The target was a glycoside hydrolase family protein from an unclassified Methylobacterium.

Target sequence: MLVKALGEFAGASVEKCITREILDPTYVAFLDLAYNIGSGAFCRSTVVRKFNAGDRRGACDALLLFNKAGGKVIPGLTARRERERALCLKGI

Starting minibinder sequence: NIKKILISLLILNKQNLKDMVKDIKRIIKKDSKKSKEEKYKSVSDYLSSPDMQSTIKFLIDIFKALYKIMKQ

The two are predicted to dock like this:
């Protein structure tokens, strides 16, 4: 259902590479990032590494690392990552 | 609840789109001395990133998923 709707991009990658129980707010944040950067990059990210290690807060904080376009920090990307982090923290 | 997740994604990406518009306006307005070509390249570089291109696509996919659920 959600996997069928989004599974070719983000949904399958989040479910595939996340190895611990994930609550809806954190799942939404991870879906948003995975859709932005691609499933491969998401699965190899510090976000996934920390979450799977049990460091849920560290995973949420790691979302802030993805704030650049063309090698430059972009205010809109920073704001996007901050919104994702806030939502992520509601599900830890 | 699948609907709840999709609605949360929709709200999040509506804000993302608003921030994209603000960034484009900022780029165009910044450095009034820059040539038209230099400003165009700056906007083009901004829009070329996966994050910028993916936001509109994601909104479309979210609406498609909601439509499918409502039709069942």
């Amino acid at each position: 259902m959600l996997v069928k709707a989004l599974g070719e991009f983000a949904g399958a990658s989040v479910e595939k590479c996340i190895t611990r129980e994930i609550l809806d707010p954190t799942y939404v944040a991870f879906l948003d990032l995975a859709y932005n950067i691609g499933s491969g990059a998401f699965c190899r990210s510090t976000v996934v590494r920390k979450f799977n290690a049990g460091d849920r807060r560290g995973a949420c904080d790691a979302l802030l690392l993805f704030n650049k376009a063309g090698g430059k920090v972009i205010p809109g990307l920073t704001a996007r990552r901050e919104r994702e982090r806030a939502l992520c923290l509601k599900g830890i | 609840n699948i609907k709840k997740i999709l609605i949360s994604l929709l709200i999040l990406n509506k804000q993302n789109l608003k921030d994209m518009v603000k960034d484009i306006k900022r780029i165009i307005k910044k450095d009034s001395k820059k040539s038209k070509e230099e400003k165009y390249k700056s906007v083009s570089d901004y829009l070329s990133s996966p994050d910028m291109q993916s936001t509109i696509k994601f909104l479309i996919d979210i609406f498609k998923a909601l439509y499918k659920i409502m039709k069942q």

Every structure and every effect on binding described here was predicted by computation, not measured.

## Design 1: L12R

The substitution L12R, in the binder's first helix, sent predicted affinity far below that of the starting design. Leucine had rested against target D32 and R83, whereas the arginine variant could not be placed reliably on the target. Arginine might have paired with D32, but it would also have brought a long, positive side chain close to R83, a possible source of repulsion. L12 was kept.

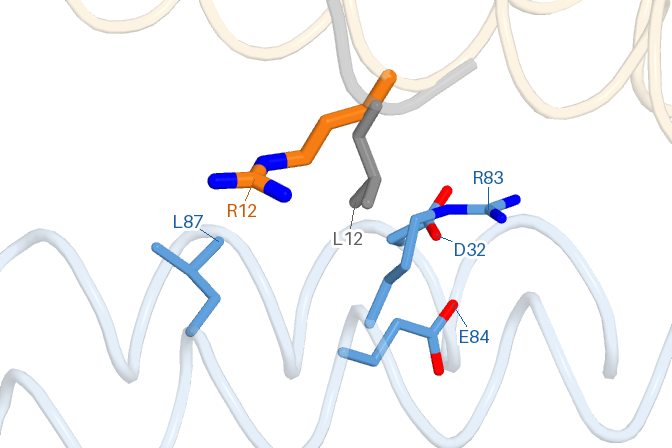
L12R beside target D32, R83, E84 and L87, with the old side chain in gray, the new one in orange and target residues in blue. Dashes in these pictures mark polar contacts in a single prediction; a bond that most other predictions lack is treated as absent in the text.

## Design 2: L9E

Predicted affinity fell with L9E, one turn earlier on the same helix. The leucine had nestled against target V28 and L31, both nonpolar. No dependable bound structure emerged with glutamate, but burying a charge there would probably strip it of water without offering a partner. The starting sequence remained the best design so far.

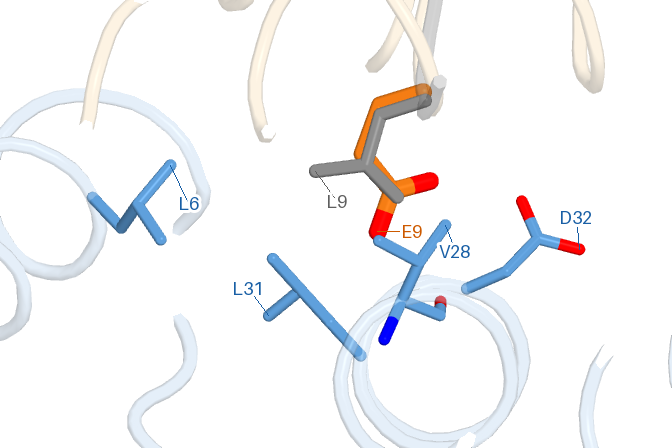
L9E with target L6, V28, L31 and D32.

## Design 3: D51N

With D51N, in the third helix, predicted affinity rose sharply. Aspartate had leaned on target L77. Asparagine kept that contact, also lay against target N36, and formed a hydrogen bond to N36 through its own backbone. The two side chains are nearly the same size, so removing the charge may have let this stretch settle more closely against the target. D51N was carried forward.

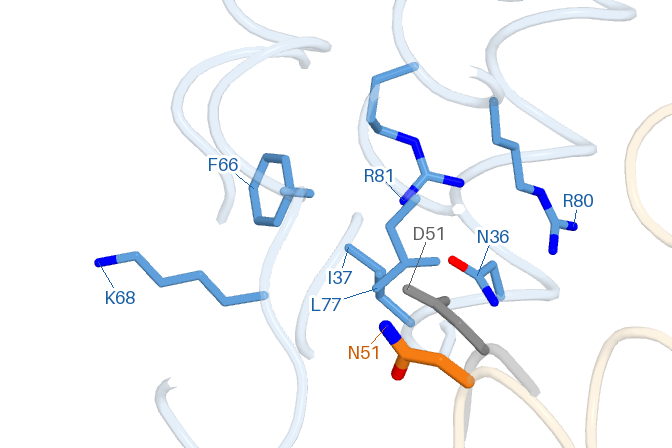
D51N among target residues including N36, K68, L77 and R80.

## Design 4: I62V

Adding I62V, also in the third helix, lowered predicted affinity relative to the best design so far. Both side chains only grazed target L6, and binder D19 gained a contact with target G76, so the contacts did not explain the fall. Valine is one carbon smaller and may have left the local packing looser. I62 stayed.

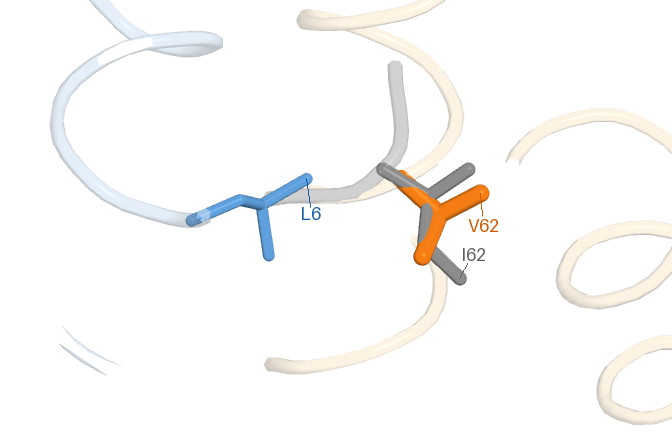
I62V next to target L6.

## Design 5: N1H/F58M

The pair N1H/F58M brought a steep fall in predicted affinity and was discarded. At the binder's amino terminus, histidine hydrogen-bonded to target D24, which asparagine had only brushed. In the third helix, methionine met target D32 and Y35, just as phenylalanine had. Trading a rigid ring for a flexible chain may have been costly, but neither substitution was tested alone.

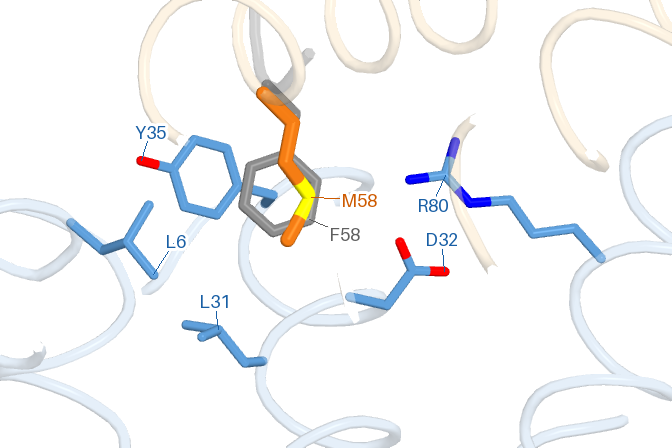
F58M with target L6, L31, D32, Y35 and R80.

## Design 6: N16T

N16T, in the first helix, cut predicted affinity heavily. Asparagine had lain against target R80 while hydrogen-bonding to target R83, and threonine preserved only the hydrogen bond. Farther away, binder D23 and N51 lost their hydrogen bonds to target G76 and N36, respectively, and binder R26 left target P75. The shorter, branched threonine may have altered how both contacting helices sat. N16 was retained.

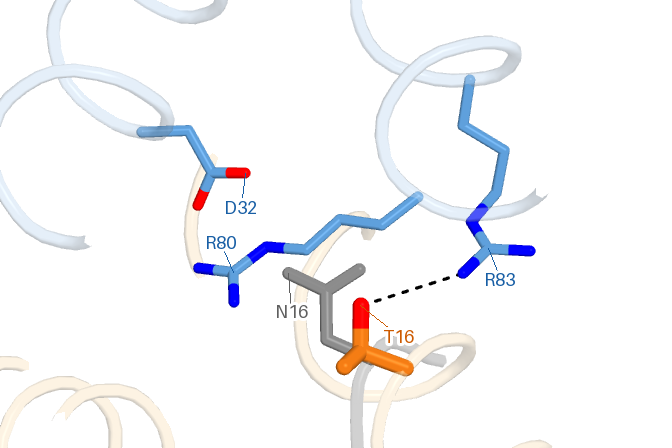
N16T beside target D32, R80 and R83.

## Design 7: F58L

Predicted affinity held about level with F58L. Leucine still reached target Y35 from the third helix, but no longer D32. Binder N1 gained a hydrogen bond to target D24, while binder N51 lost its bond to target N36 and binder M52 parted from target L77. An aromatic ring thus seemed dispensable at position 58, although leucine offered no advantage and was not adopted.

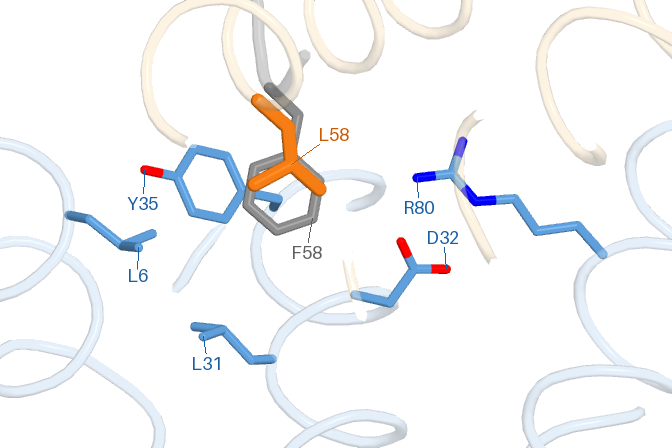
F58L with target L6, L31, D32, Y35 and R80.

## Design 8: L9F/D19E

Two first-helix substitutions, L9F/D19E, together caused a large drop in predicted affinity. In the best design so far, L9 touched target V28 and D19 formed a salt bridge with target R83. The variant gave no trustworthy bound structure. Phenylalanine might have crowded its site, or the longer glutamate might have misplaced the charge, but the effects could not be separated. Neither was kept.

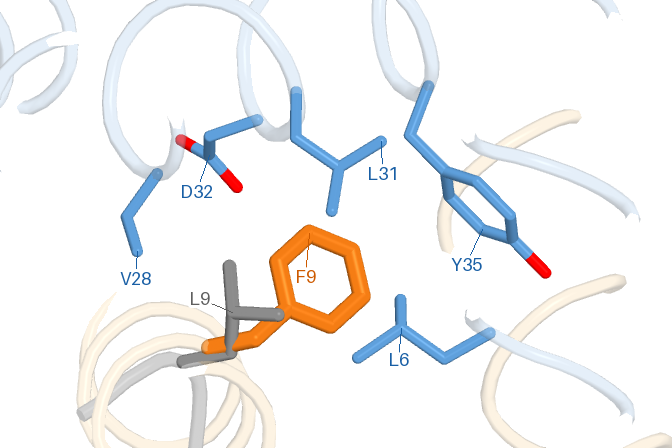
L9F among target L6, V28, L31, D32 and Y35.

## Design 9: I60F

I60F left predicted affinity essentially unchanged. Although the third helix lay against the target, neither isoleucine nor phenylalanine made a lasting contact from this position. The larger nonpolar surface apparently had nothing on the target to cover, and I60 remained.

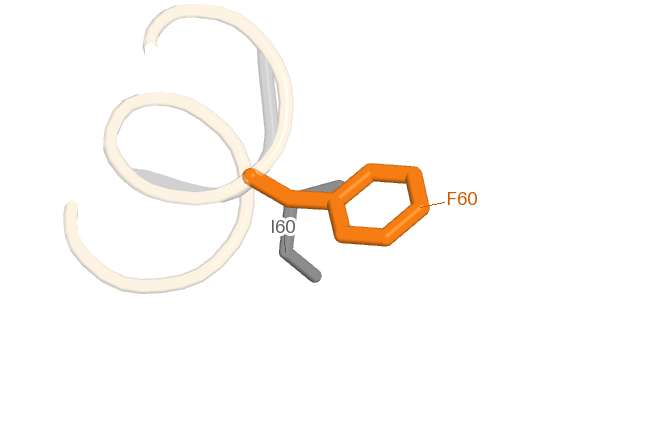
I60F, with no target residue near enough to be drawn.

## Design 10: Y46L

In the second helix, Y46L made predicted affinity fall sharply. Tyrosine had only skimmed target I74, and leucine found no steady partner, yet the whole binder shifted. Binder I2, S54 and D61 gained contacts with target L6, R80 and F9, respectively, while the same links to target G76, P75 and N36 that N16T had broken were lost. Tyrosine may have helped hold the helices in position, a role its slight target contact would not reveal. Y46 was kept.

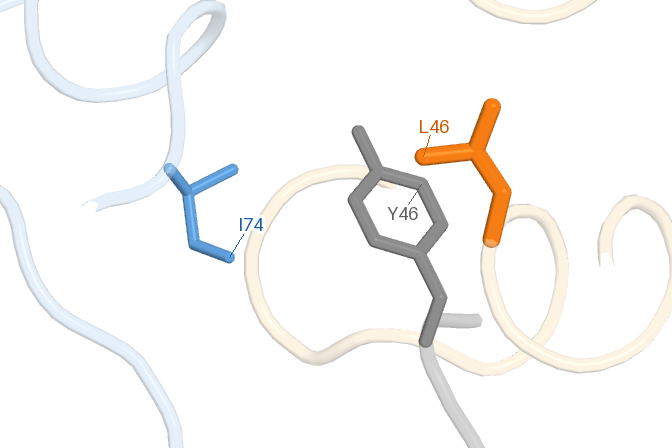
Y46L near target I74.

## Design 11: R26V/N51Q

Predicted affinity climbed steeply with R26V/N51Q. In the first helix, valine gave up arginine's contact with target P75. In the third, glutamine preserved asparagine's interactions with target N36 and L77 and added a hydrogen bond to the backbone of target K68. Its extra methylene group plausibly supplied the reach, though this design alone could not apportion the gain. Both substitutions passed into the best design so far.

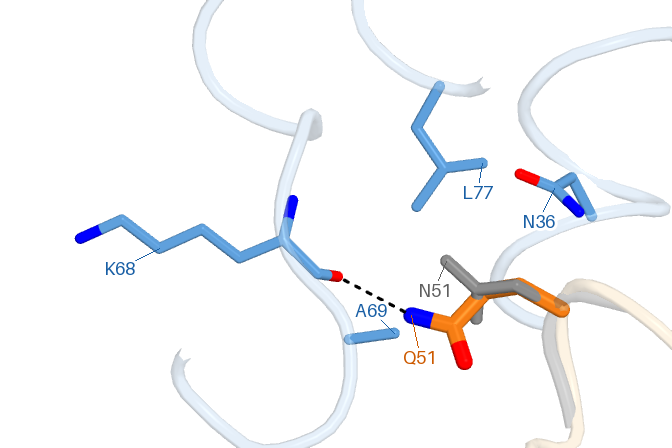
N51Q with target N36, K68, A69 and L77.

## Design 12: V26R

Reversing one of those substitutions with V26R made no appreciable difference to predicted affinity. Arginine again touched target P75, where valine had lacked a stable contact. That interaction therefore seemed to be worth little, which pointed to Q51 as the source of the preceding rise. V26 stayed in place.

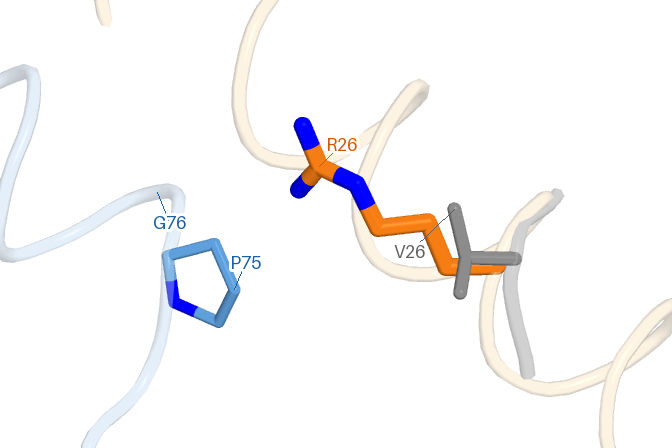
V26R beside target P75 and G76.

## Design 13: K68E

After K68E, near the end of the binder's third helix, predicted affinity was much the same. Lysine had made no persistent target contact. Glutamate reached target L2, as did binder K64, while binder I2 lost touch with it. The charge reversal appeared merely to exchange peripheral contacts, and it was not carried forward.

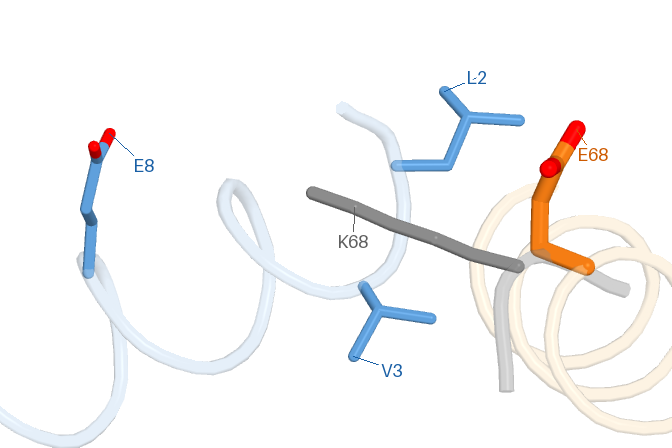
Binder K68E with target L2, V3 and E8.

## Design 14: S8A

Predicted affinity scarcely moved with S8A in the first helix. Alanine sat against target V28 as serine had, suggesting that the hydroxyl was unnecessary beside this nonpolar residue. Binder N16 gained a hydrogen bond to target D32 and binder A65 met target A5, without evident benefit. S8 was retained.

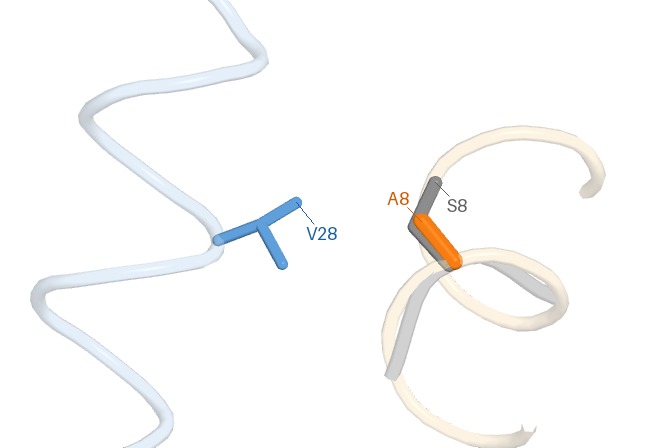
S8A next to target V28.

## Design 15: Q51N

Shortening the third-helix amide with Q51N produced a large fall in predicted affinity. Asparagine still touched target L77 and hydrogen-bonded to target N36 and R80, but it lost the packing against N36 and the bond to the backbone of target K68. With V26 present in both designs, this comparison isolated position 51 and supported the idea that glutamine's length mattered. Q51 was kept.

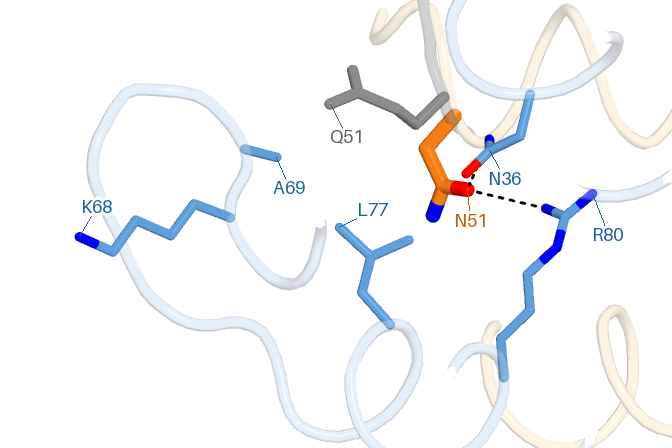
Q51N among target N36, K68, A69, L77 and R80.

## Design 16: D31N/A65G

The combination D31N/A65G left predicted affinity about where it was. Neither binder position, 31 in a loop or 65 in the third helix, held a steady target contact before or after, although binder N16 gained a hydrogen bond to target D32. Glycine often destabilizes helices, but the pair showed no net penalty. Neither substitution was adopted.

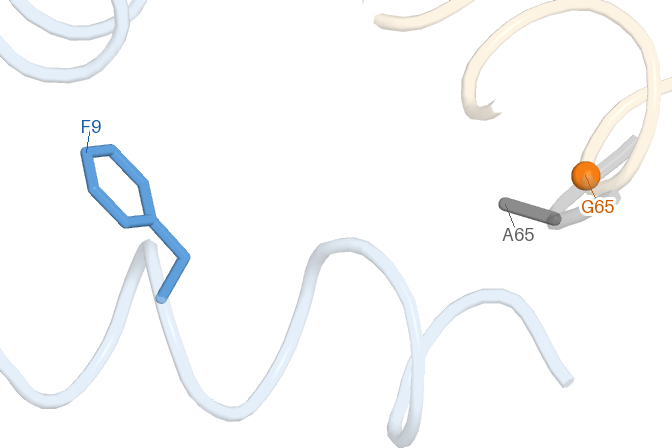
A65G near target F9.

## The final design

The best design overall was design 11, which differed from the start by R26V/D51Q. Its predicted affinity was far higher than the starting design's, and its interface was modelled with confidence.

Final sequence: NIKKILISLLILNKQNLKDMVKDIKVIIKKDSKKSKEEKYKSVSDYLSSPQMQSTIKFLIDIFKALYKIMKQ

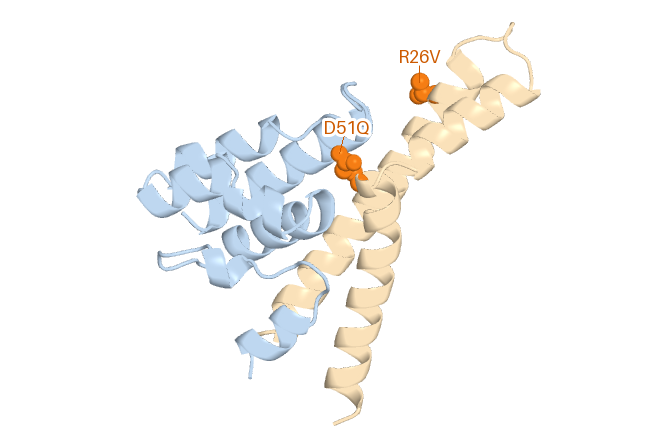
The final complex, with the target in pale blue, the binder in pale orange and the side chains of R26V/D51Q as orange spheres.

## What the target wants from a binder

The predictions favored, above all, a neutral amide with enough reach at binder position 51. Asparagine outperformed aspartate, and glutamine outperformed asparagine, fitting against target N36 and L77 while bonding to the backbone of target K68.

Along the first helix, the favored design placed nonpolar I2, I5, L6 and L9 over target L2, L6, F9, Y27 and V28, with binder L12 against target D32 and R83. Polar residues followed: binder N13 bonded to target D32, N16 and acidic D19 to target R83, and D23 to the backbone of target G76. On the third helix, S54, T55 and D61 hydrogen-bonded to target N36, R80 and Y35, respectively, and either phenylalanine or leucine served at position 58. Many of these positions were never varied, so their roles rested on the modelled structure alone.

The predictions argued against the charges introduced by L9E and L12R, the smaller side chains of N16T, Y46L and I62V, and the pairs N1H/F58M and L9F/D19E. They were indifferent to the substitutions tried at binder positions 8, 26, 60 and 68, and at 31 and 65 together. They favored refining position 51 over adding peripheral contacts, while preserving residues such as Y46 and I62 even though these hardly reached the target.